Substitutions in a minibinder against a ferritin-like protein

The starting design is a 64-residue minibinder that sets two helices against a ferritin-like domain-containing protein from Alphaproteobacteria.

Target: MATNQKTLQDAFYETLKDIYYAEKQSVRALKKAAKSAQHKELKQAFEIHAEESGNQIERLQQVFEIIGKPARAKTCEAMQGLTSEMEEDLEDFGGGPAADAVLAGCAQAVEHYEIARYGTLKTWASQLGYKDAAKLLDETLQEEKKTDELLTQIAERINVEGMEGAEDDVGEEDEDDNDKVQTKGKGRRKSA

Starting design: QNSGRKVTLKDIAKQAALFIRLEALVDAAFAKNSKSPEYKRVQKEAIAAEDRLYDMLDEYKAQQ

The predicted pose of the binder on its target:
Amino acid sequence: MATNQKTLQDAFYETLKDIYYAEKQSVRALKKAAKSAQHKELKQAFEIHAEESGNQIERLQQVFEIIGKPARAKTCEAMQGLTSEMEEDLEDFGGGPAADAVLAGCAQAVEHYEIARYGTLKTWASQLGYKDAAKLLDETLQEEKKTDELLTQIAERINVEGMEGAEDDVGEEDEDDNDKVQTKGKGRRKSA
Amino acid sequence: QNSGRKVTLKDIAKQAALFIRLEALVDAAFAKNSKSPEYKRVQKEAIAAEDRLYDMLDEYKAQQ
């Protein structure tokens, strides 16, 4: 007769399968985001983090090995929702002055989901006695936190450009902030 | 890769079946020796098959 009581050990394995799927989904979303991003710094951040997520996936495979279970993905509905909203926002704002600001925010939502999950997994691994697994999960947690900090820094700069270059006169103000959104009055010319 | 050709539900089903078979091979290789080159190789193949399946699903949704 199958047991009808699930333990923390079971929750750990189920959540590992969930985040394993989520990492693969996020890599796909990051690659699409990189293609859509207009600012080179944001595009590069997405490309680098997609590569990091590849390493994080391999790190998860080591965690599965430590607990004696095969690496297996389980559909993560939360990540599907987050990436679907990112796709919707790309359609709504794509090509416009606020597109990158919205994209960075969507990416940060993904990062915070992963921060929450890796924080939980790290704590459970420690409490279950999987010291090496907890260390591996913490390495990923710190990487996700760094990515979140980087995205905040980039967003603070690019969000300003989403305001249509707030000020733009012939007199040489903020012209280099938003060359793509050129509504020229006096003296301000499109640099293209 | 398959530029210009529409992805069908039959294409998706074939790719899903391949992925499922590769995951069974992963399980078998893992049970034998979880550190073997065979396990690592079949797992990379399973990963690639899954990635292609997701690509096909995305393309199918975009066709709707």

On the binder's first helix, E23 and D27 form salt bridges with target R72, and F30 rests on the target's G68–P70 loop. On the second, E50 pairs with target K24, Y54 lies against target Y21 and R28, and D51, D55 and D58 also engage R28.

All structures and binding effects here are computed estimates, with no experimental test behind them. Each mutant is built from, and compared with, the best design so far.

1. What does Y54M do, replacing the binder ring that lies against target Y21 and R28? Prediction: Binding is stronger, and this becomes the best design so far. M54 nestles against target K24, Q25 and R28, perhaps because a flexible, nonpolar chain fits their long side chains well. Binder K61 gains a salt bridge with target E87, while binder D58 loses its bridge to R28.

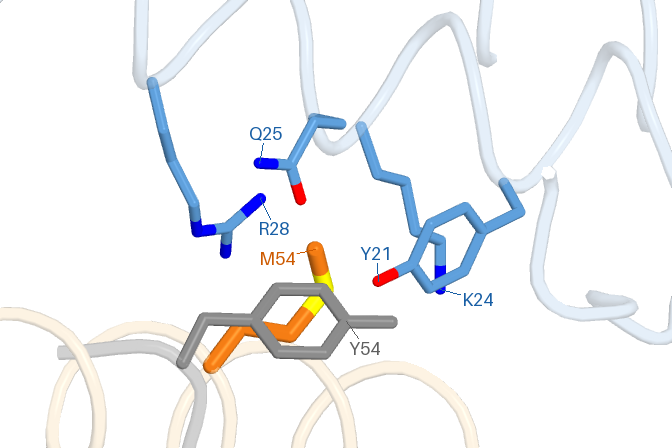
Y54M beside target Y21, K24, Q25 and R28, with the old side chain gray, the new one orange and target residues blue. These views use one predicted model apiece and draw its polar contacts as dashes; only those that persist from model to model count as bonds in the text.

2. How does D51E fare, lengthening a binder acid that pairs with target K24 and R28? Prediction: The mutant ranks lower. E51 only grazes R28, and binder M54 leaves K24, although M54 and binder D58 gain polar contacts with R28. The extra carbon probably puts the charge out of position.

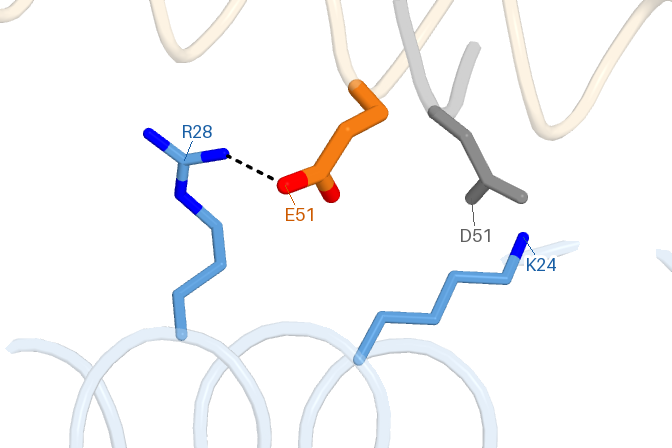
D51E with target K24 and R28.

3. What about D51E+D58H, which also changes a binder aspartate that just brushes target R28? Prediction: Binding is much weaker, and the complex cannot be modelled reliably. Since D51E alone costs less, histidine seems to add harm in this combination, possibly by removing negative charge near a basic surface.

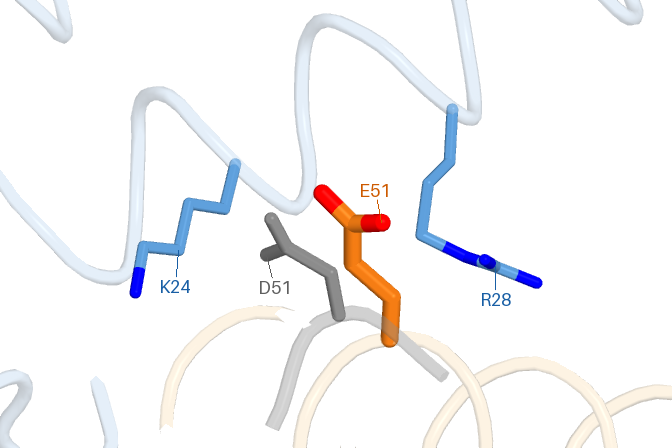
D51E with target K24 and R28.

4. What follows from Y39L+M54I, where binder Y39 touches target P70 and binder M54 meets target K24, Q25 and R28? Prediction: The pair is strongly unfavorable, leaving the binder's placement uncertain. Branched isoleucine may fit less well than methionine, but neither substitution is tested alone.

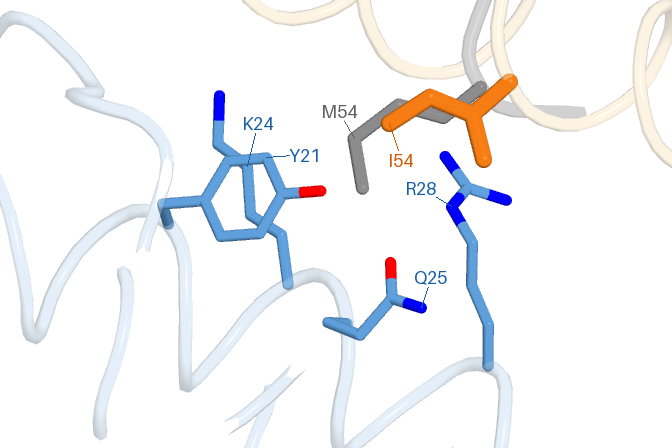
M54I with target Y21, K24, Q25 and R28.

5. How does Y39R+A62D compare, changing the binder tyrosine on target P70 and an alanine with no lasting target contact? Prediction: Binding is much stronger, and both substitutions are carried forward. R39 forms a salt bridge with target E65, and D62 with target K32, despite lying near the like-charged target E87. Binder V26 also picks up target P70, and binder E50 target A73. Matching charges at both ends of the helix may settle the interface, though the credit cannot be divided.

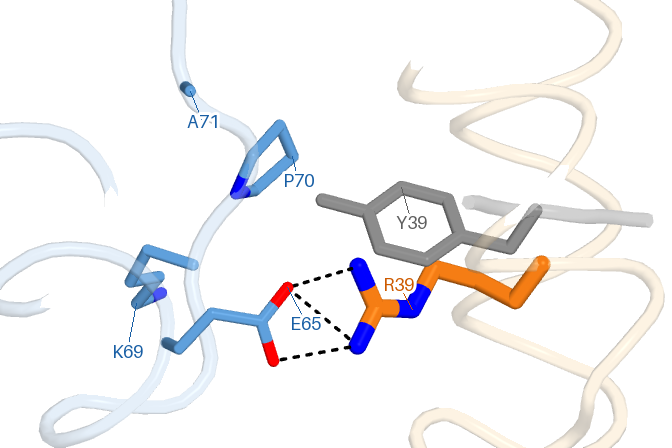
Y39R with target E65, K69, P70 and A71.

6. What happens with D51W, given that binder D51 now pairs with target K24 and shares a backbone hydrogen bond with target R28? Prediction: The mutant ranks lower. Tryptophan keeps that hydrogen bond and presses against target K24 and I57, while binder F30 slips off target G68. The added packing apparently cannot replace the salt bridge.

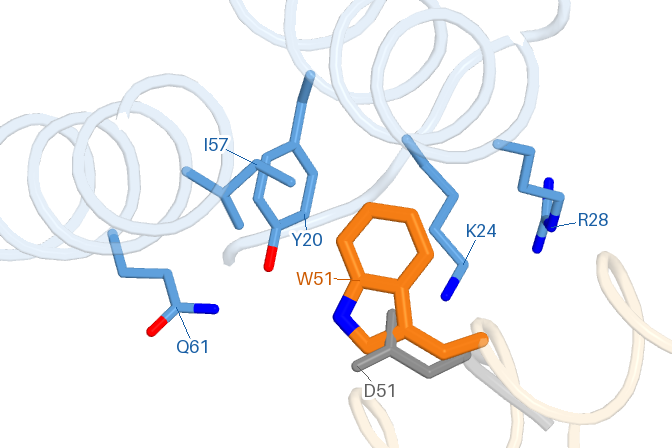
D51W with target Y20, K24, R28, I57 and Q61.

7. What is the effect of D58E, at a binder acid that now leans on target R28 and pairs with target K32, near target E87? Prediction: The ranking is essentially unchanged, so D58 stays. Glutamate preserves the salt bridge and adds packing on K32, but binder K61 now lies near that same positive charge. Either acid seems to suit this spot.

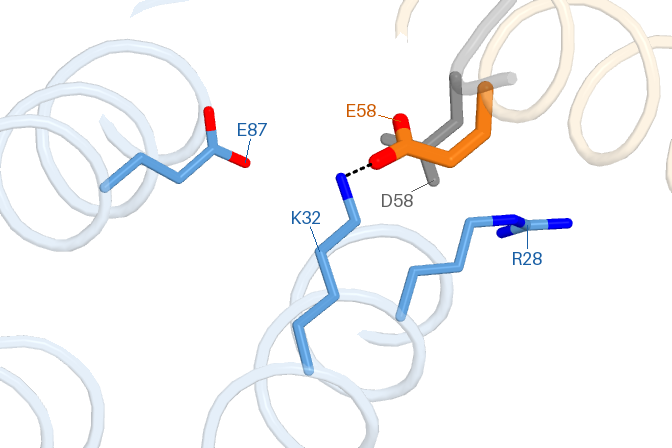
D58E with target R28, K32 and E87.

8. And D51S+D58Y, replacing the binder acids paired with target K24 and K32? Prediction: Binding is weaker. S51 hydrogen-bonds to K24, and Y58 lies against target Q25 and R28. These neutral contacts probably fall short of the salt bridges they displace.

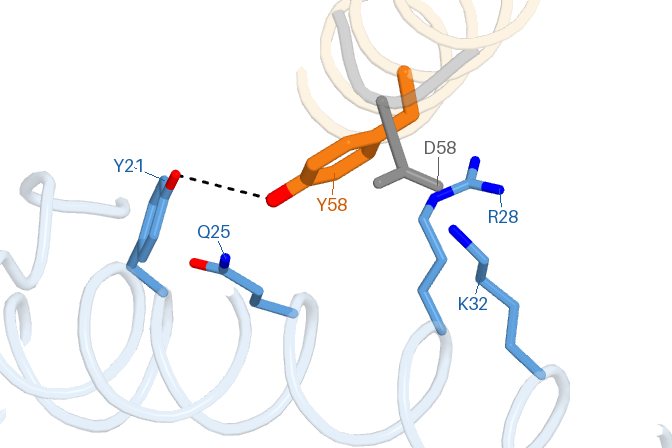
D58Y with target Y21, Q25, R28 and K32.

9. How does F30I+K61L do, when binder F30 covers target G68, K69 and P70 and binder K61 pairs with target E87? Prediction: It ranks far lower. I30 misses G68, and L61 makes no persistent target contact. Binder R39 gives up its salt bridge with target E65 to binder K40, though it still touches E65 and hydrogen-bonds to the K69 backbone. Reduced loop coverage, the lost charge or both could be responsible.

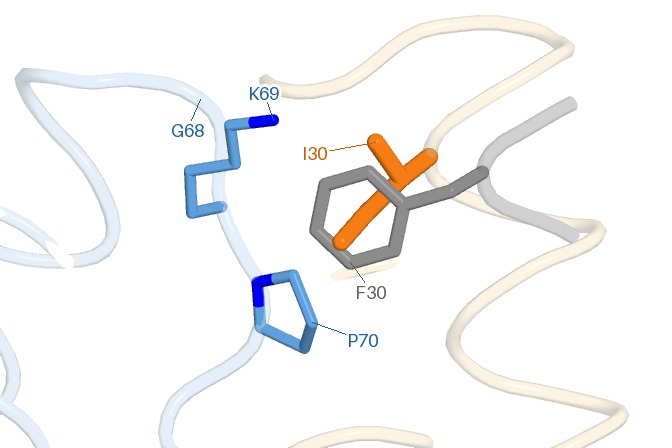
F30I with target G68, K69 and P70.

10. What comes of E50R+M54Q, where binder E50 engages target K24, R72 and A73, and binder M54 now meets target Y21, K24 and R28? Prediction: The combination is highly unfavorable. R50 retains only A73, Q54 only R28, and binder D62 loses its salt bridge with target K32. A positive charge is likely a poor match near K24 and R72.

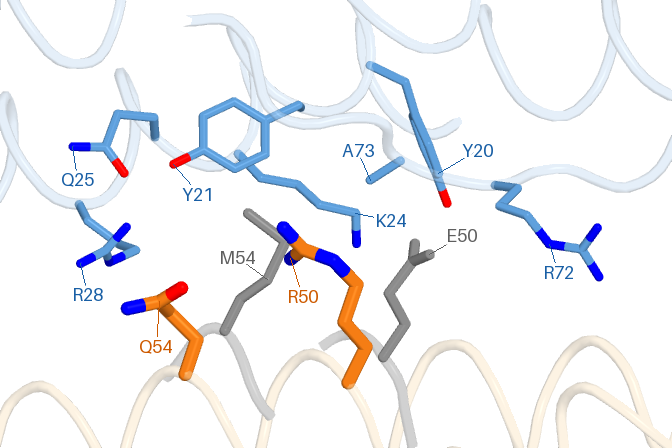
E50R+M54Q with target Y20, Y21, K24, Q25, R28, R72 and A73.

11. What does M54Q do alone, at that same contact with target Y21, K24 and R28? Prediction: Binding is weaker. Q54 again holds only R28, and binder E50 lets go of target A73. Glutamine is about as long as methionine, so its polar tip is the likely drawback. The steeper fall in the previous mutant suggests that E50R adds its own cost.

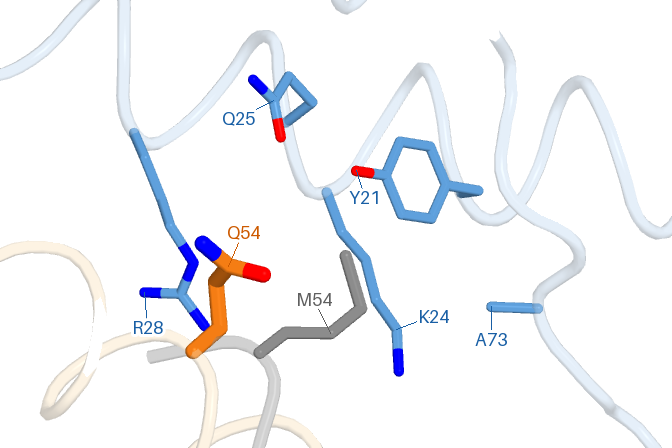
M54Q with target Y21, K24, Q25, R28 and A73.

12. What about F30L+E50D, shrinking the binder ring on the target's G68–P70 loop and the binder acid that reaches target K24, R72 and A73? Prediction: The mutant ranks lower. L30 touches only P70, D50 scarcely reaches K24 and A73, and binder V26 loses P70. Both replacements seem too small, though their effects cannot be separated.

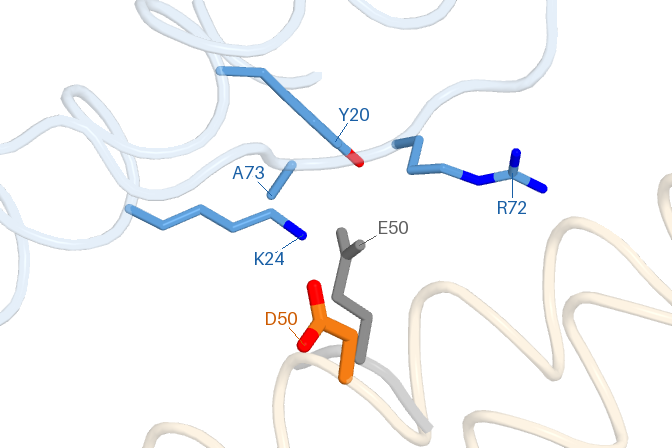
E50D with target Y20, K24, R72 and A73.

13. How does Q43K+D62E fare, where binder Q43 hydrogen-bonds to the target's A71 backbone and binder D62 pairs with target K32? Prediction: Binding is much weaker, and no dependable arrangement of the complex emerges. Lysine may disturb the backbone bond, or the longer acid may sit badly between K32 and target E87, but the cause is unresolved.

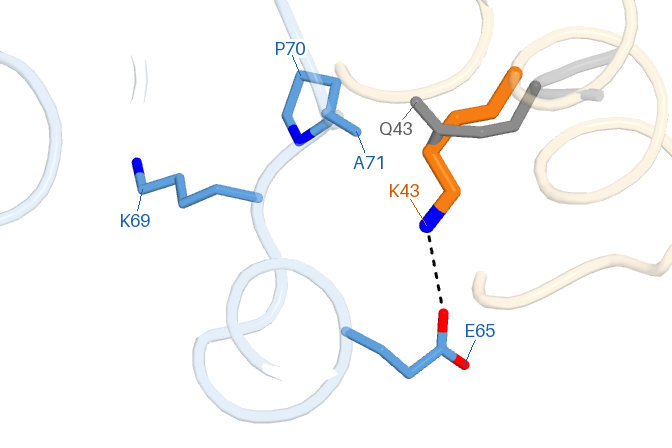
Q43K with target E65, K69, P70 and A71.

14. What results from F19H+L57Q, at two binder positions without consistent target contact? Prediction: The pair is favorable, and this mutant becomes the best design so far. Neither of the new, more polar residues engages the target steadily, so the contacts do not explain the gain.

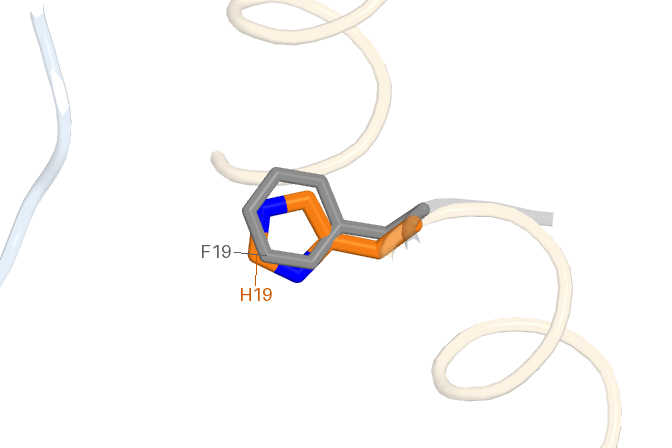
Close-up of F19H, with no target residue near enough to draw.

15. What does A28V do, enlarging a binder alanine that has no regular partner on the target? Prediction: The mutant ranks about level, and alanine stays. Valine finds no partner either, which probably explains the neutral result.

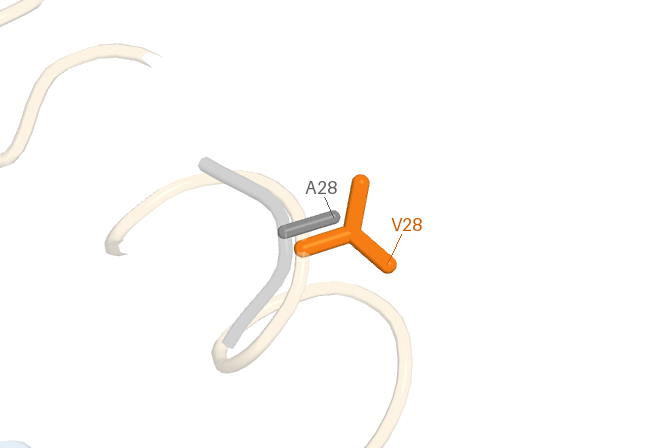
Close-up of A28V, with no target residue near enough to draw.

16. What happens with E23G+I47L, where binder E23 packs and pairs with target R72, and binder I47 skims target Y20, K24, Q61 and A71? Prediction: Binding is weaker. G23 keeps only a backbone hydrogen bond with R72, while L47 settles against Y20 and A71. Binder E50 gains packing on R72, and binder M54 on target R28 as binder D58 loses it. The missing salt bridge, or glycine's tendency to loosen helices, may outweigh the gains, though leucine could also contribute.

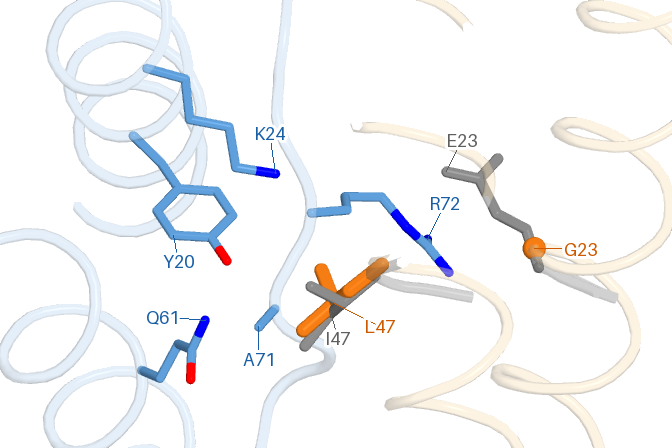
E23G+I47L with target Y20, K24, Q61, A71 and R72.

The best design overall carries F19H+Y39R+Y54M+L57Q+A62D. Its interface is modelled with confidence, and its predicted binding is much stronger than that of the starting design.

Final design: QNSGRKVTLKDIAKQAALHIRLEALVDAAFAKNSKSPERKRVQKEAIAAEDRLMDMQDEYKDQQ

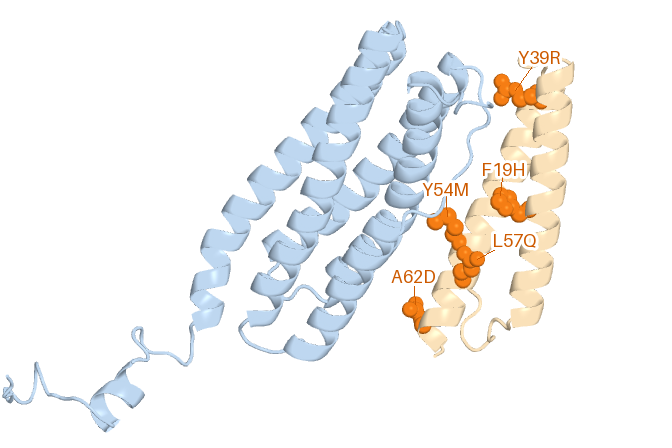
The final complex, with the target pale blue, the binder pale orange and side chains that differ from the start as orange spheres.

What does this target want from a binder? The predictions favor acids facing its basic residues: binder E23 and D27 at target R72, E50 and D51 at target K24, and D62 at target K32. Length appears to matter at 51, where aspartate outranks glutamate, whereas 58 accepts either. Opposite the acidic target E65, they favor binder R39, introduced together with D62.

Among uncharged contacts, they favor flexible, nonpolar methionine at binder 54, against target Y21 and K24. The best design also keeps aromatic F30 and small, nonpolar V26 on the target loop around P70, with Q43 and E50 hydrogen-bonding to the target backbone at A71 and A73. Polar residues at binder 19 and 57 help as a pair, for unclear reasons.

The predictions argue against tryptophan at binder 51, glutamine at 54 and a positive charge at 50. On the evidence of paired substitutions only, they also disfavor shrinking F30 or E50, replacing Q43 or K61, and removing the acids at 23 or 58.